A binder for this site on a NUDIX hydrolase from Cytophagales has to reconcile two kinds of chemistry. The site consists mostly of loops, where aromatic rings that favor burial sit beside charged side chains and backbone groups that need polar partners once water is displaced.

Target sequence: MPQMNYCPQCASPLVRGEASGRERLICSKPCGYIFYDNPLPVVGAIVEYDNDTVILTQNVGWPADWFGIVTGFLEKDEEPADAILREIREEIGLTDARIVEFLGIYTFYQRNEVIFTYHVRATGPIVMDETELQAVKVVPIAQIRPWPFGTGPAVRDWQAKRLANGLLP

The starting binder was a 119-residue nanobody: EVQLVESGGGLVQPGGSLRLSCAASGFTFSDSNMSWVRQAPGKGLEWVATIYPGGGIIDYVDSVKGRFTISRDNAKKSLYLQMNSLRAEDTAVYYCARDKMGLFEFDYRGQGTLVTVSS

Predicted complex (target, then binder):
Amino acid sequence: MPQMNYCPQCASPLVRGEASGRERLICSKPCGYIFYDNPLPVVGAIVEYDNDTVILTQNVGWPADWFGIVTGFLEKDEEPADAILREIREEIGLTDARIVEFLGIYTFYQRNEVIFTYHVRATGPIVMDETELQAVKVVPIAQIRPWPFGTGPAVRDWQAKRLANGLLP
Amino acid sequence: EVQLVESGGGLVQPGGSLRLSCAASGFTFSDSNMSWVRQAPGKGLEWVATIYPGGGIIDYVDSVKGRFTISRDNAKKSLYLQMNSLRAEDTAVYYCARDKMGLFEFDYRGQGTLVTVSS
Repeated sequence: MPQMNYCPQCASPLVRGEASGRERLICSKPCGYIFYDNPLPVVGAIVEYDNDTVILTQNVGWPADWFGIVTGFLEKDEEPADAILREIREEIGLTDARIVEFLGIYTFYQRNEVIFTYHVRATGPIVMDETELQAVKVVPIAQIRPWPFGTGPAVRDWQAKRLANGLLP
Repeated sequence: EVQLVESGGGLVQPGGSLRLSCAASGFTFSDSNMSWVRQAPGKGLEWVATIYPGGGIIDYVDSVKGRFTISRDNAKKSLYLQMNSLRAEDTAVYYCARDKMGLFEFDYRGQGTLVTVSS
């Protein structure tokens, strides 16, 4: 993420200082602004697609060998459940989608994000938004390997739940 | 051309240790996700461990967690697997592979190195 250099209240430089028991960026002038660097809210979906498959996506600018689940930023005044259905519609063109379950909140420490992650079932023709994605892959559930960061723990938890319910990969 | 050359296998007793090495060439090693995968006799390919380019993000299959340590040396274009507390079920040919995040799909090129754990 870009570094915050200037106070949004008065445009003075931000400096390191102590606020609320932590070192934070604070305004160099007495305007009172504190930059808390709160995690960004993200929504994500494991999109279960026709015939025991999952849709994985590759964002523009990602390495060609990286695939993950659909994600997007939560917008102002938007509920997380509505946001994930919007992202699925916008990025992969699926309007016949429904949330099966909220899987939980997962922290992506490396990006300072919290990810509200859902299990979604969807059908229909996939239409990739080429401004957001450079590849989409429909993958048998058995071929998905969880990764240890970001949305990977959600995939792992989802797979564990499937196994506990008698649904093997 | 991409080359991955594994070494360090051998015969060891249960509870023993081995250190595997992989020499890589023909690609930008420091930018690659690298994995160890293994194939036991008569079985399919099993993912063992992955280390991501910066070296700070590592993942293991549950059965080896706490016993195996994956590491990399980007300057030497080398990947390593320290295997401790070896068990009979660890017997396999071990391969070094380039990794695809999110999938059980591995790009391995070498002949592998045989690890036999037997009394």

All structures and binding changes here were computed, not measured in the lab. Numbering is sequential along each chain and follows no antibody scheme. Each mutant was made from the best design so far, called the reference.

## Mutant 1: K100V/F104I

Of the two, the starting design and the K100V/F104I mutant, the better predicted binder was the mutant. In the binder's CDR3, Lys100 had rested against target Asp65 and made a backbone hydrogen bond to target Arg145. Valine lost that bond but added contact with target Phe67. Ile104 kept the backbone pairing with target Gln143 while giving up phenylalanine's contacts with Ile144 and Arg145, and binder Asp59 lost its salt bridge to target Arg156.

A nonpolar valine may have suited the Phe67 ring, but this comparison could not apportion credit. Both swaps entered the reference.

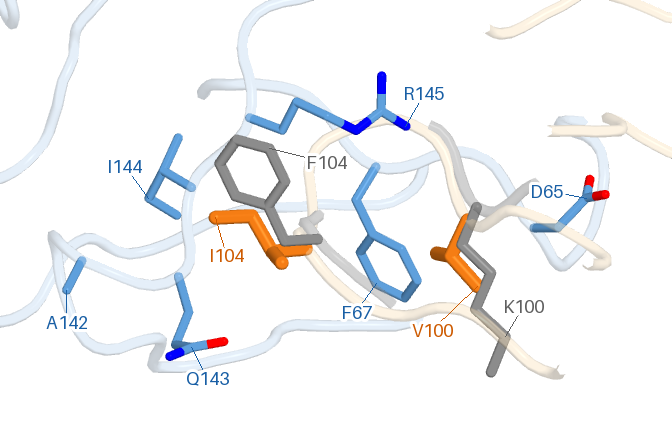
K100V/F104I near target Asp65, Phe67 and Gln143, with old side chains gray, new ones orange and target residues blue. Each close-up shows one of several predicted models, with close polar atoms joined by dashes; only those that persist from model to model count as bonds in the text.

## Mutant 2: N33K/M101L

The N33K/M101L mutant was dropped, being predicted to bind far worse. In CDR1, Asn33 had hydrogen-bonded to target Trp66 and the backbone of Asp65. In CDR3, Met101 had paired its backbone with target Asp65 and Phe67 while nestling among Trp66, Trp147 and Phe149. The mutant could not be placed reliably, and either swap might have been responsible.

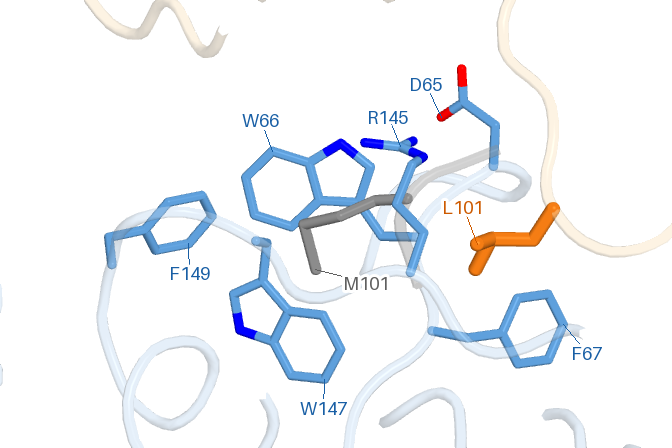
M101L laid onto the reference pose, near target Trp66, Trp147 and Phe149.

## Mutant 3: M101F

As for M101F, the binder ended up with far worse predicted binding, and the swap was discarded. No dependable pose emerged to compare with methionine's contacts. An aromatic residue can look natural beside the target's Trp66, Trp147 and Phe149, but a rigid ring probably could not follow the path of a slender, flexible methionine.

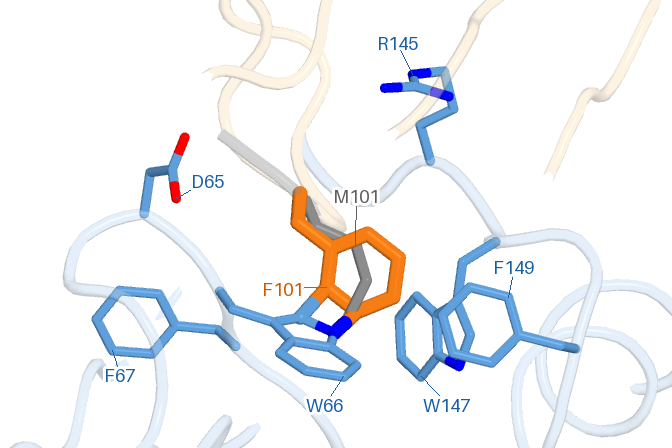
M101F with target Trp66, Phe67, Trp147 and Phe149.

## Mutant 4: N33Y

N33Y was a large predicted regression from the reference, so Asn33 stayed. The swap replaced the small amide that bonded to target Asp65 and Trp66 with a bulky phenol. Crowding was a plausible cause, although the mutant's position on the target was too uncertain to show it.

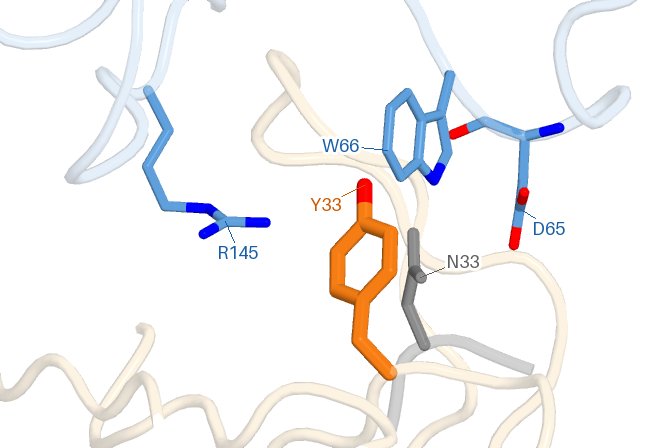
N33Y beside target Asp65, Trp66 and Arg145.

## Mutant 5: L103K

The L103K mutant was expected to bind far less avidly than the reference and was set aside. Leu103 in CDR3 had lain against target Lys137 and Val139, with a backbone hydrogen bond to Arg145. No trustworthy arrangement was found for the mutant. Lysine presumably fared badly because it brought positive charge to a nonpolar contact beside another lysine.

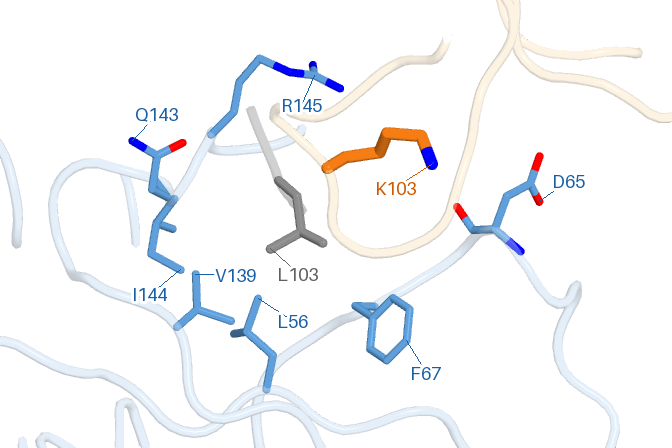
L103K overlaid on the reference pose, near target Leu56, Phe67 and Val139.

## Mutant 6: F106Y

Versus the reference, the F106Y mutant was predicted to be the stronger binder, and the swap was kept. Phe106 in CDR3 had leaned on target Arg145, whereas tyrosine hydrogen-bonded to it. The added hydroxyl likely helped by offering arginine a polar partner without sacrificing the ring. Elsewhere, binder Asp59 regained its salt bridge to target Arg156 and binder Ile104 reached target Ile144, while binder Leu103 lost its backbone bond to Arg145.

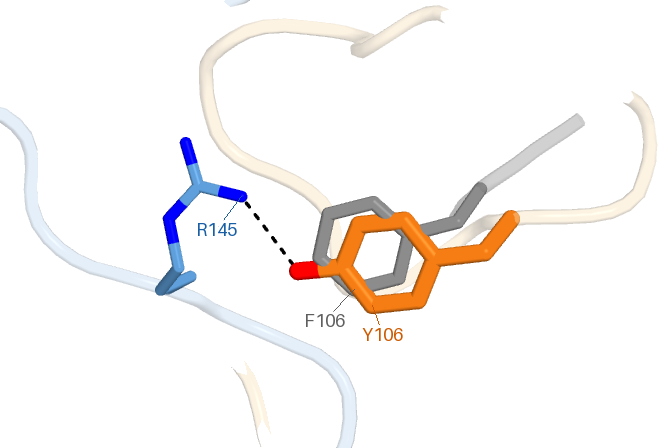
F106Y next to target Arg145.

## Mutant 7: I57T/D99P

Between the reference and the I57T/D99P mutant, the better modelled binder was the reference, which was retained. In CDR2, Thr57 touched target Phe149 as isoleucine had. In CDR3, Pro99 lost aspartate's salt bridge to target Arg145 and only grazed Asp65. Binder Asn33 also lost its hydrogen bonds. The missing charge pair was a likely cause, though proline's rigidity or threonine's polarity could have contributed.

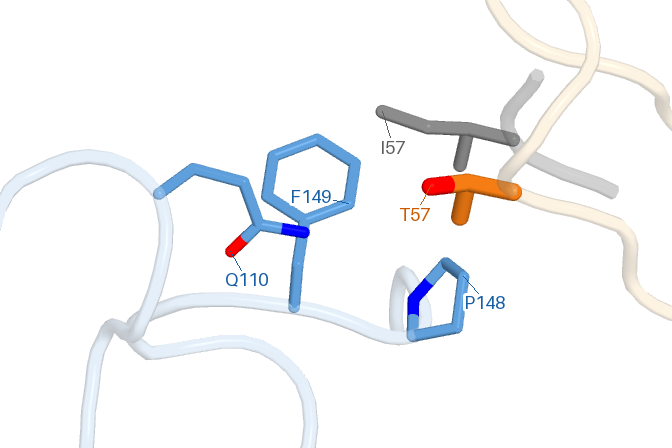
I57T near target Gln110, Pro148 and Phe149.

## Mutant 8: I104W

The I104W mutant was one to drop, with weaker computed binding. Tryptophan preserved isoleucine's contacts with target Gln143, Ile144 and Arg145 and added a hydrogen bond to the Ile144 backbone. Target Arg145 also gained a bond from binder Tyr52 but lost contact with framework Trp47. These contacts did not clearly explain the decline: extra hydrogen bonds need not mean a better interface.

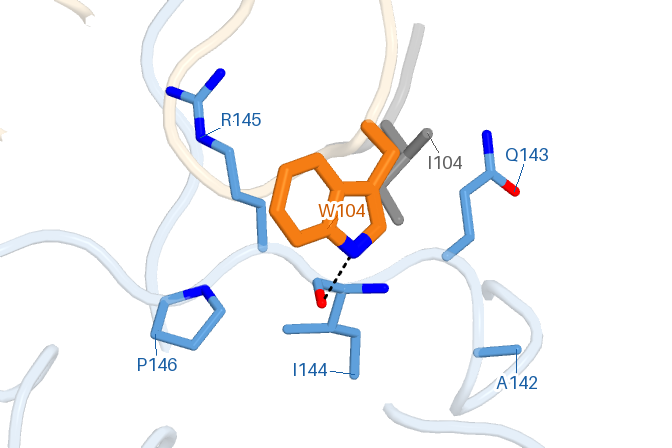
I104W alongside target Gln143, Ile144 and Arg145.

## Mutant 9: N33R/G102A

With N33R/G102A, predicted binding ended up far worse, and neither swap was kept. Binder Arg33 gave up asparagine's hydrogen bonds and put positive charge close to target Arg145. In CDR3, Ala102 retained glycine's backbone pairing with Arg145 and added contact with target Phe67 and Trp147. Binder Asp59 meanwhile parted from target Pro148 and Arg156. Charge repulsion, a tight fit for the new methyl group, or both may have shifted the interface.

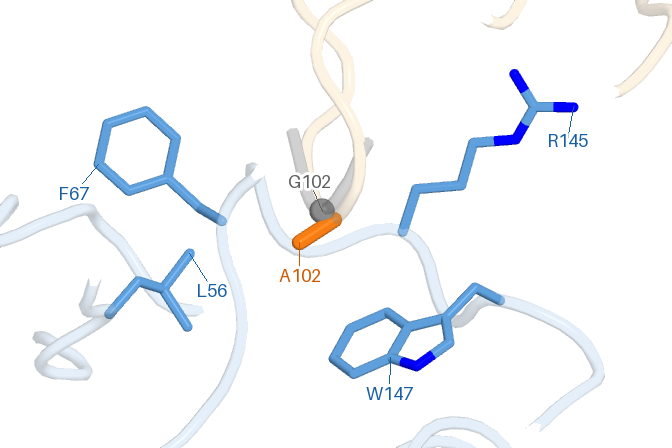
G102A among target Phe67, Arg145 and Trp147.

## Mutant 10: N33L

N33L was a predicted improvement on the reference and was carried forward. Asparagine's bonds to target Asp65 and Trp66 gave way to a bond from the Leu33 backbone to Asp65. Binder Tyr52 traded target Pro148 for Trp66, and binder Val100 and Tyr106 gained contacts with target Arg145, though Leu103 and Ile104 shed some packing.

Leucine is uncharged and close to asparagine in size, unlike tyrosine, lysine or arginine. Those properties seemed to matter more here than side-chain hydrogen bonding.

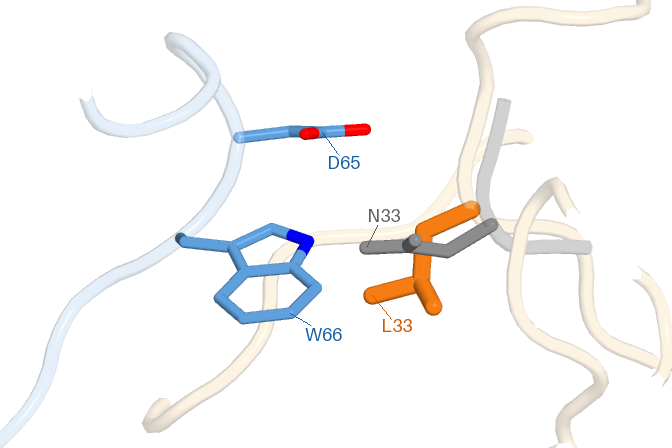
N33L beside target Asp65 and Trp66.

## Mutant 11: Y52D

The Y52D mutant was expected to bind much less avidly than the reference and was rejected. Tyr52 in CDR2 had rested against target Trp66 and Phe149. The mutant had no reliable pose, but a short, charged aspartate would probably cover those rings poorly and be costly to remove from water.

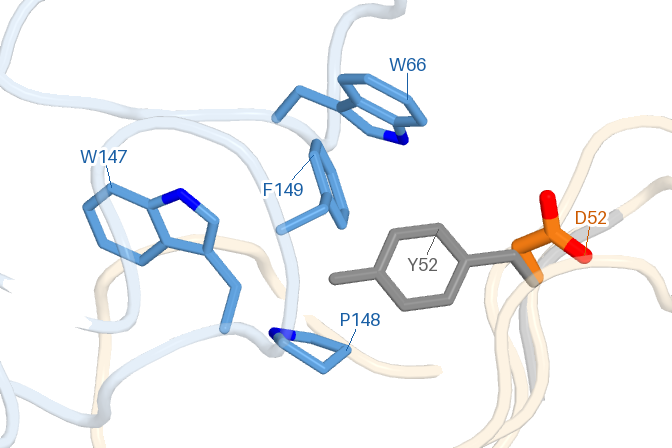
Y52D superimposed on the reference pose, near target Trp66 and Phe149.

## Mutant 12: V100D

Against the reference, V100D was by far the weaker predicted binder, so valine remained. Val100 had contacted target Asp65 and Phe67, with its backbone bonded to Arg145. The new contacts could not be established, but repulsion between the incoming aspartate and target Asp65 was a reasonable explanation.

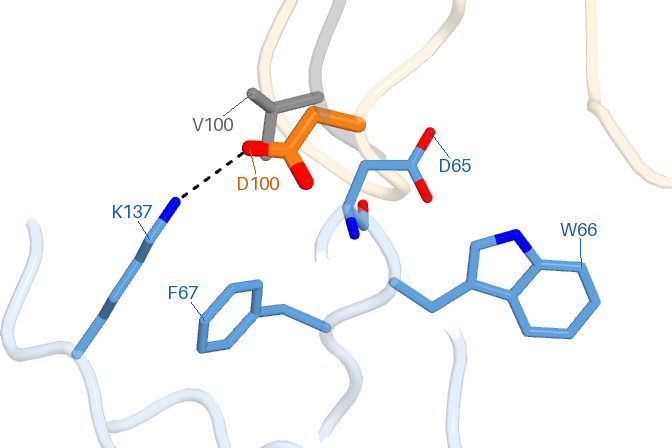
V100D with target Asp65, Trp66, Phe67 and Lys137.

## Mutant 13: M101L/Y106Q

Of the reference and the M101L/Y106Q mutant, the reference was predicted to bind far better and stayed in place. Leu101 kept all of methionine's target partners, whereas Gln106 only brushed target Arg145, losing tyrosine's packing and hydrogen bond. That pointed toward Y106Q, but M101L was never tested alone, and touching the same residues does not guarantee an equally good fit.

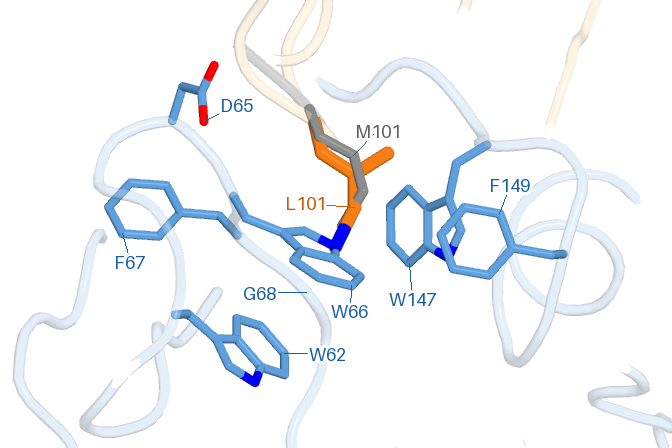
M101L among target Asp65, Trp66, Phe67, Trp147 and Phe149.

## Mutant 14: D59G

The D59G mutant was discarded, its modelled binding far worse. In this reference, Asp59 of CDR2 sat against target Pro148, and in some earlier ones it had also paired with Arg156. Glycine removed the side chain and its charge and may have loosened the backbone. Without a credible pose, these effects could not be separated.

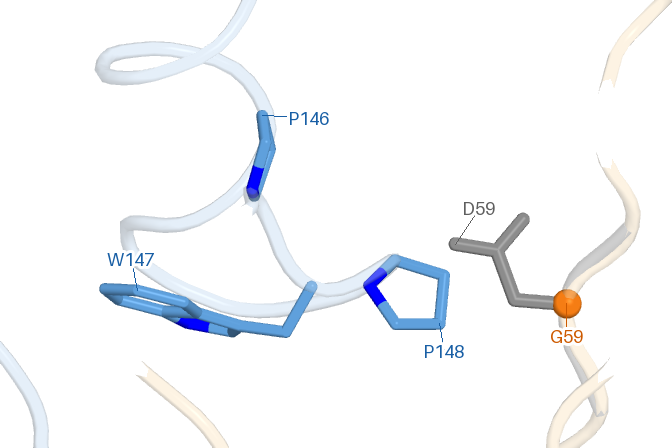
D59G laid onto the reference pose, near target Pro146, Trp147 and Pro148.

## Mutant 15: V100K

As for V100K, the binder came out worse in the prediction, and valine was retained. Restoring the original lysine kept the contacts with target Asp65 and Arg145 but lost Phe67. Binder Tyr106 also lost its packing against Arg145, while binder Leu33 gained contact with target Trp66. Since valine outperformed both lysine and aspartate, compact nonpolar contact appeared to suit this position better than either charge.

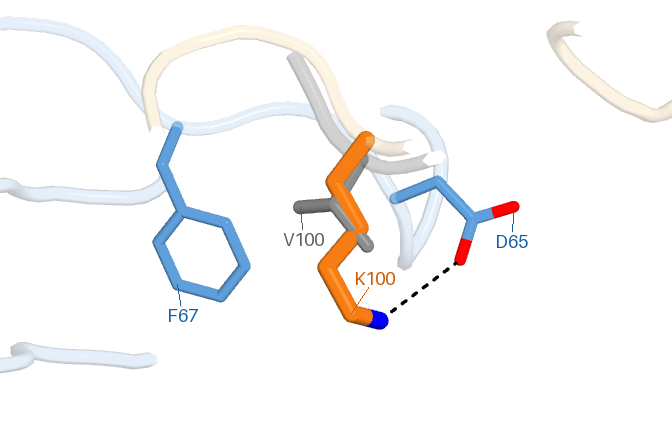
V100K beside target Asp65 and Phe67.

## The resulting design

The best design carried N33L/K100V/F104I/F106Y and was predicted to bind far better than the start, with a confidently modelled interface.

Final sequence: EVQLVESGGGLVQPGGSLRLSCAASGFTFSDSLMSWVRQAPGKGLEWVATIYPGGGIIDYVDSVKGRFTISRDNAKKSLYLQMNSLRAEDTAVYYCARDVMGLIEYDYRGQGTLVTVSS

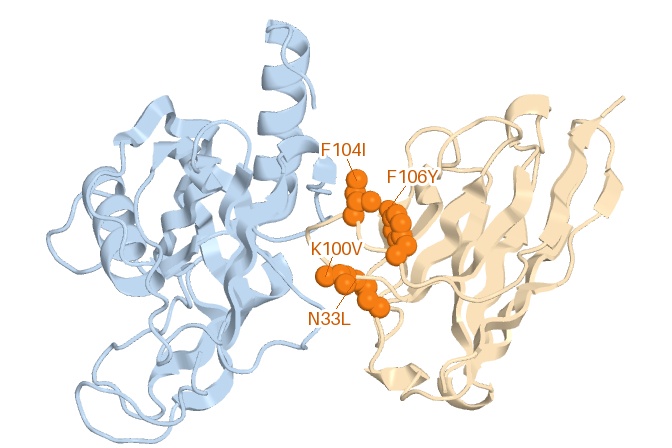
The whole final complex, with the target pale blue, the binder pale orange and side chains that differ from the start as orange spheres.

The predictions favored a binder whose CDR3 paired backbone to backbone with the target: Met101 with Asp65 and Phe67, Gly102 with Arg145, and Ile104 with Gln143. Target Arg145 was further held by an acid at binder position 99, a tyrosine at 106 and framework Trp47. The target's aromatic patch was best met by flexible Met101 and aromatic Tyr52, supported by Ile57, with binder Asp59 retained beside target Pro148. Modest aliphatic side chains were preferred at binder positions 33, 100, 103 and 104.

The predictions argued against large rings at binder positions 33 and 101, tryptophan at 104, either charge at 100, an acid at 52, lysine at 103 and glycine at 59. Positive charge at 33 and removal of the Arg145 partners at 99 and 106 also looked unfavorable, though that evidence came only from paired swaps.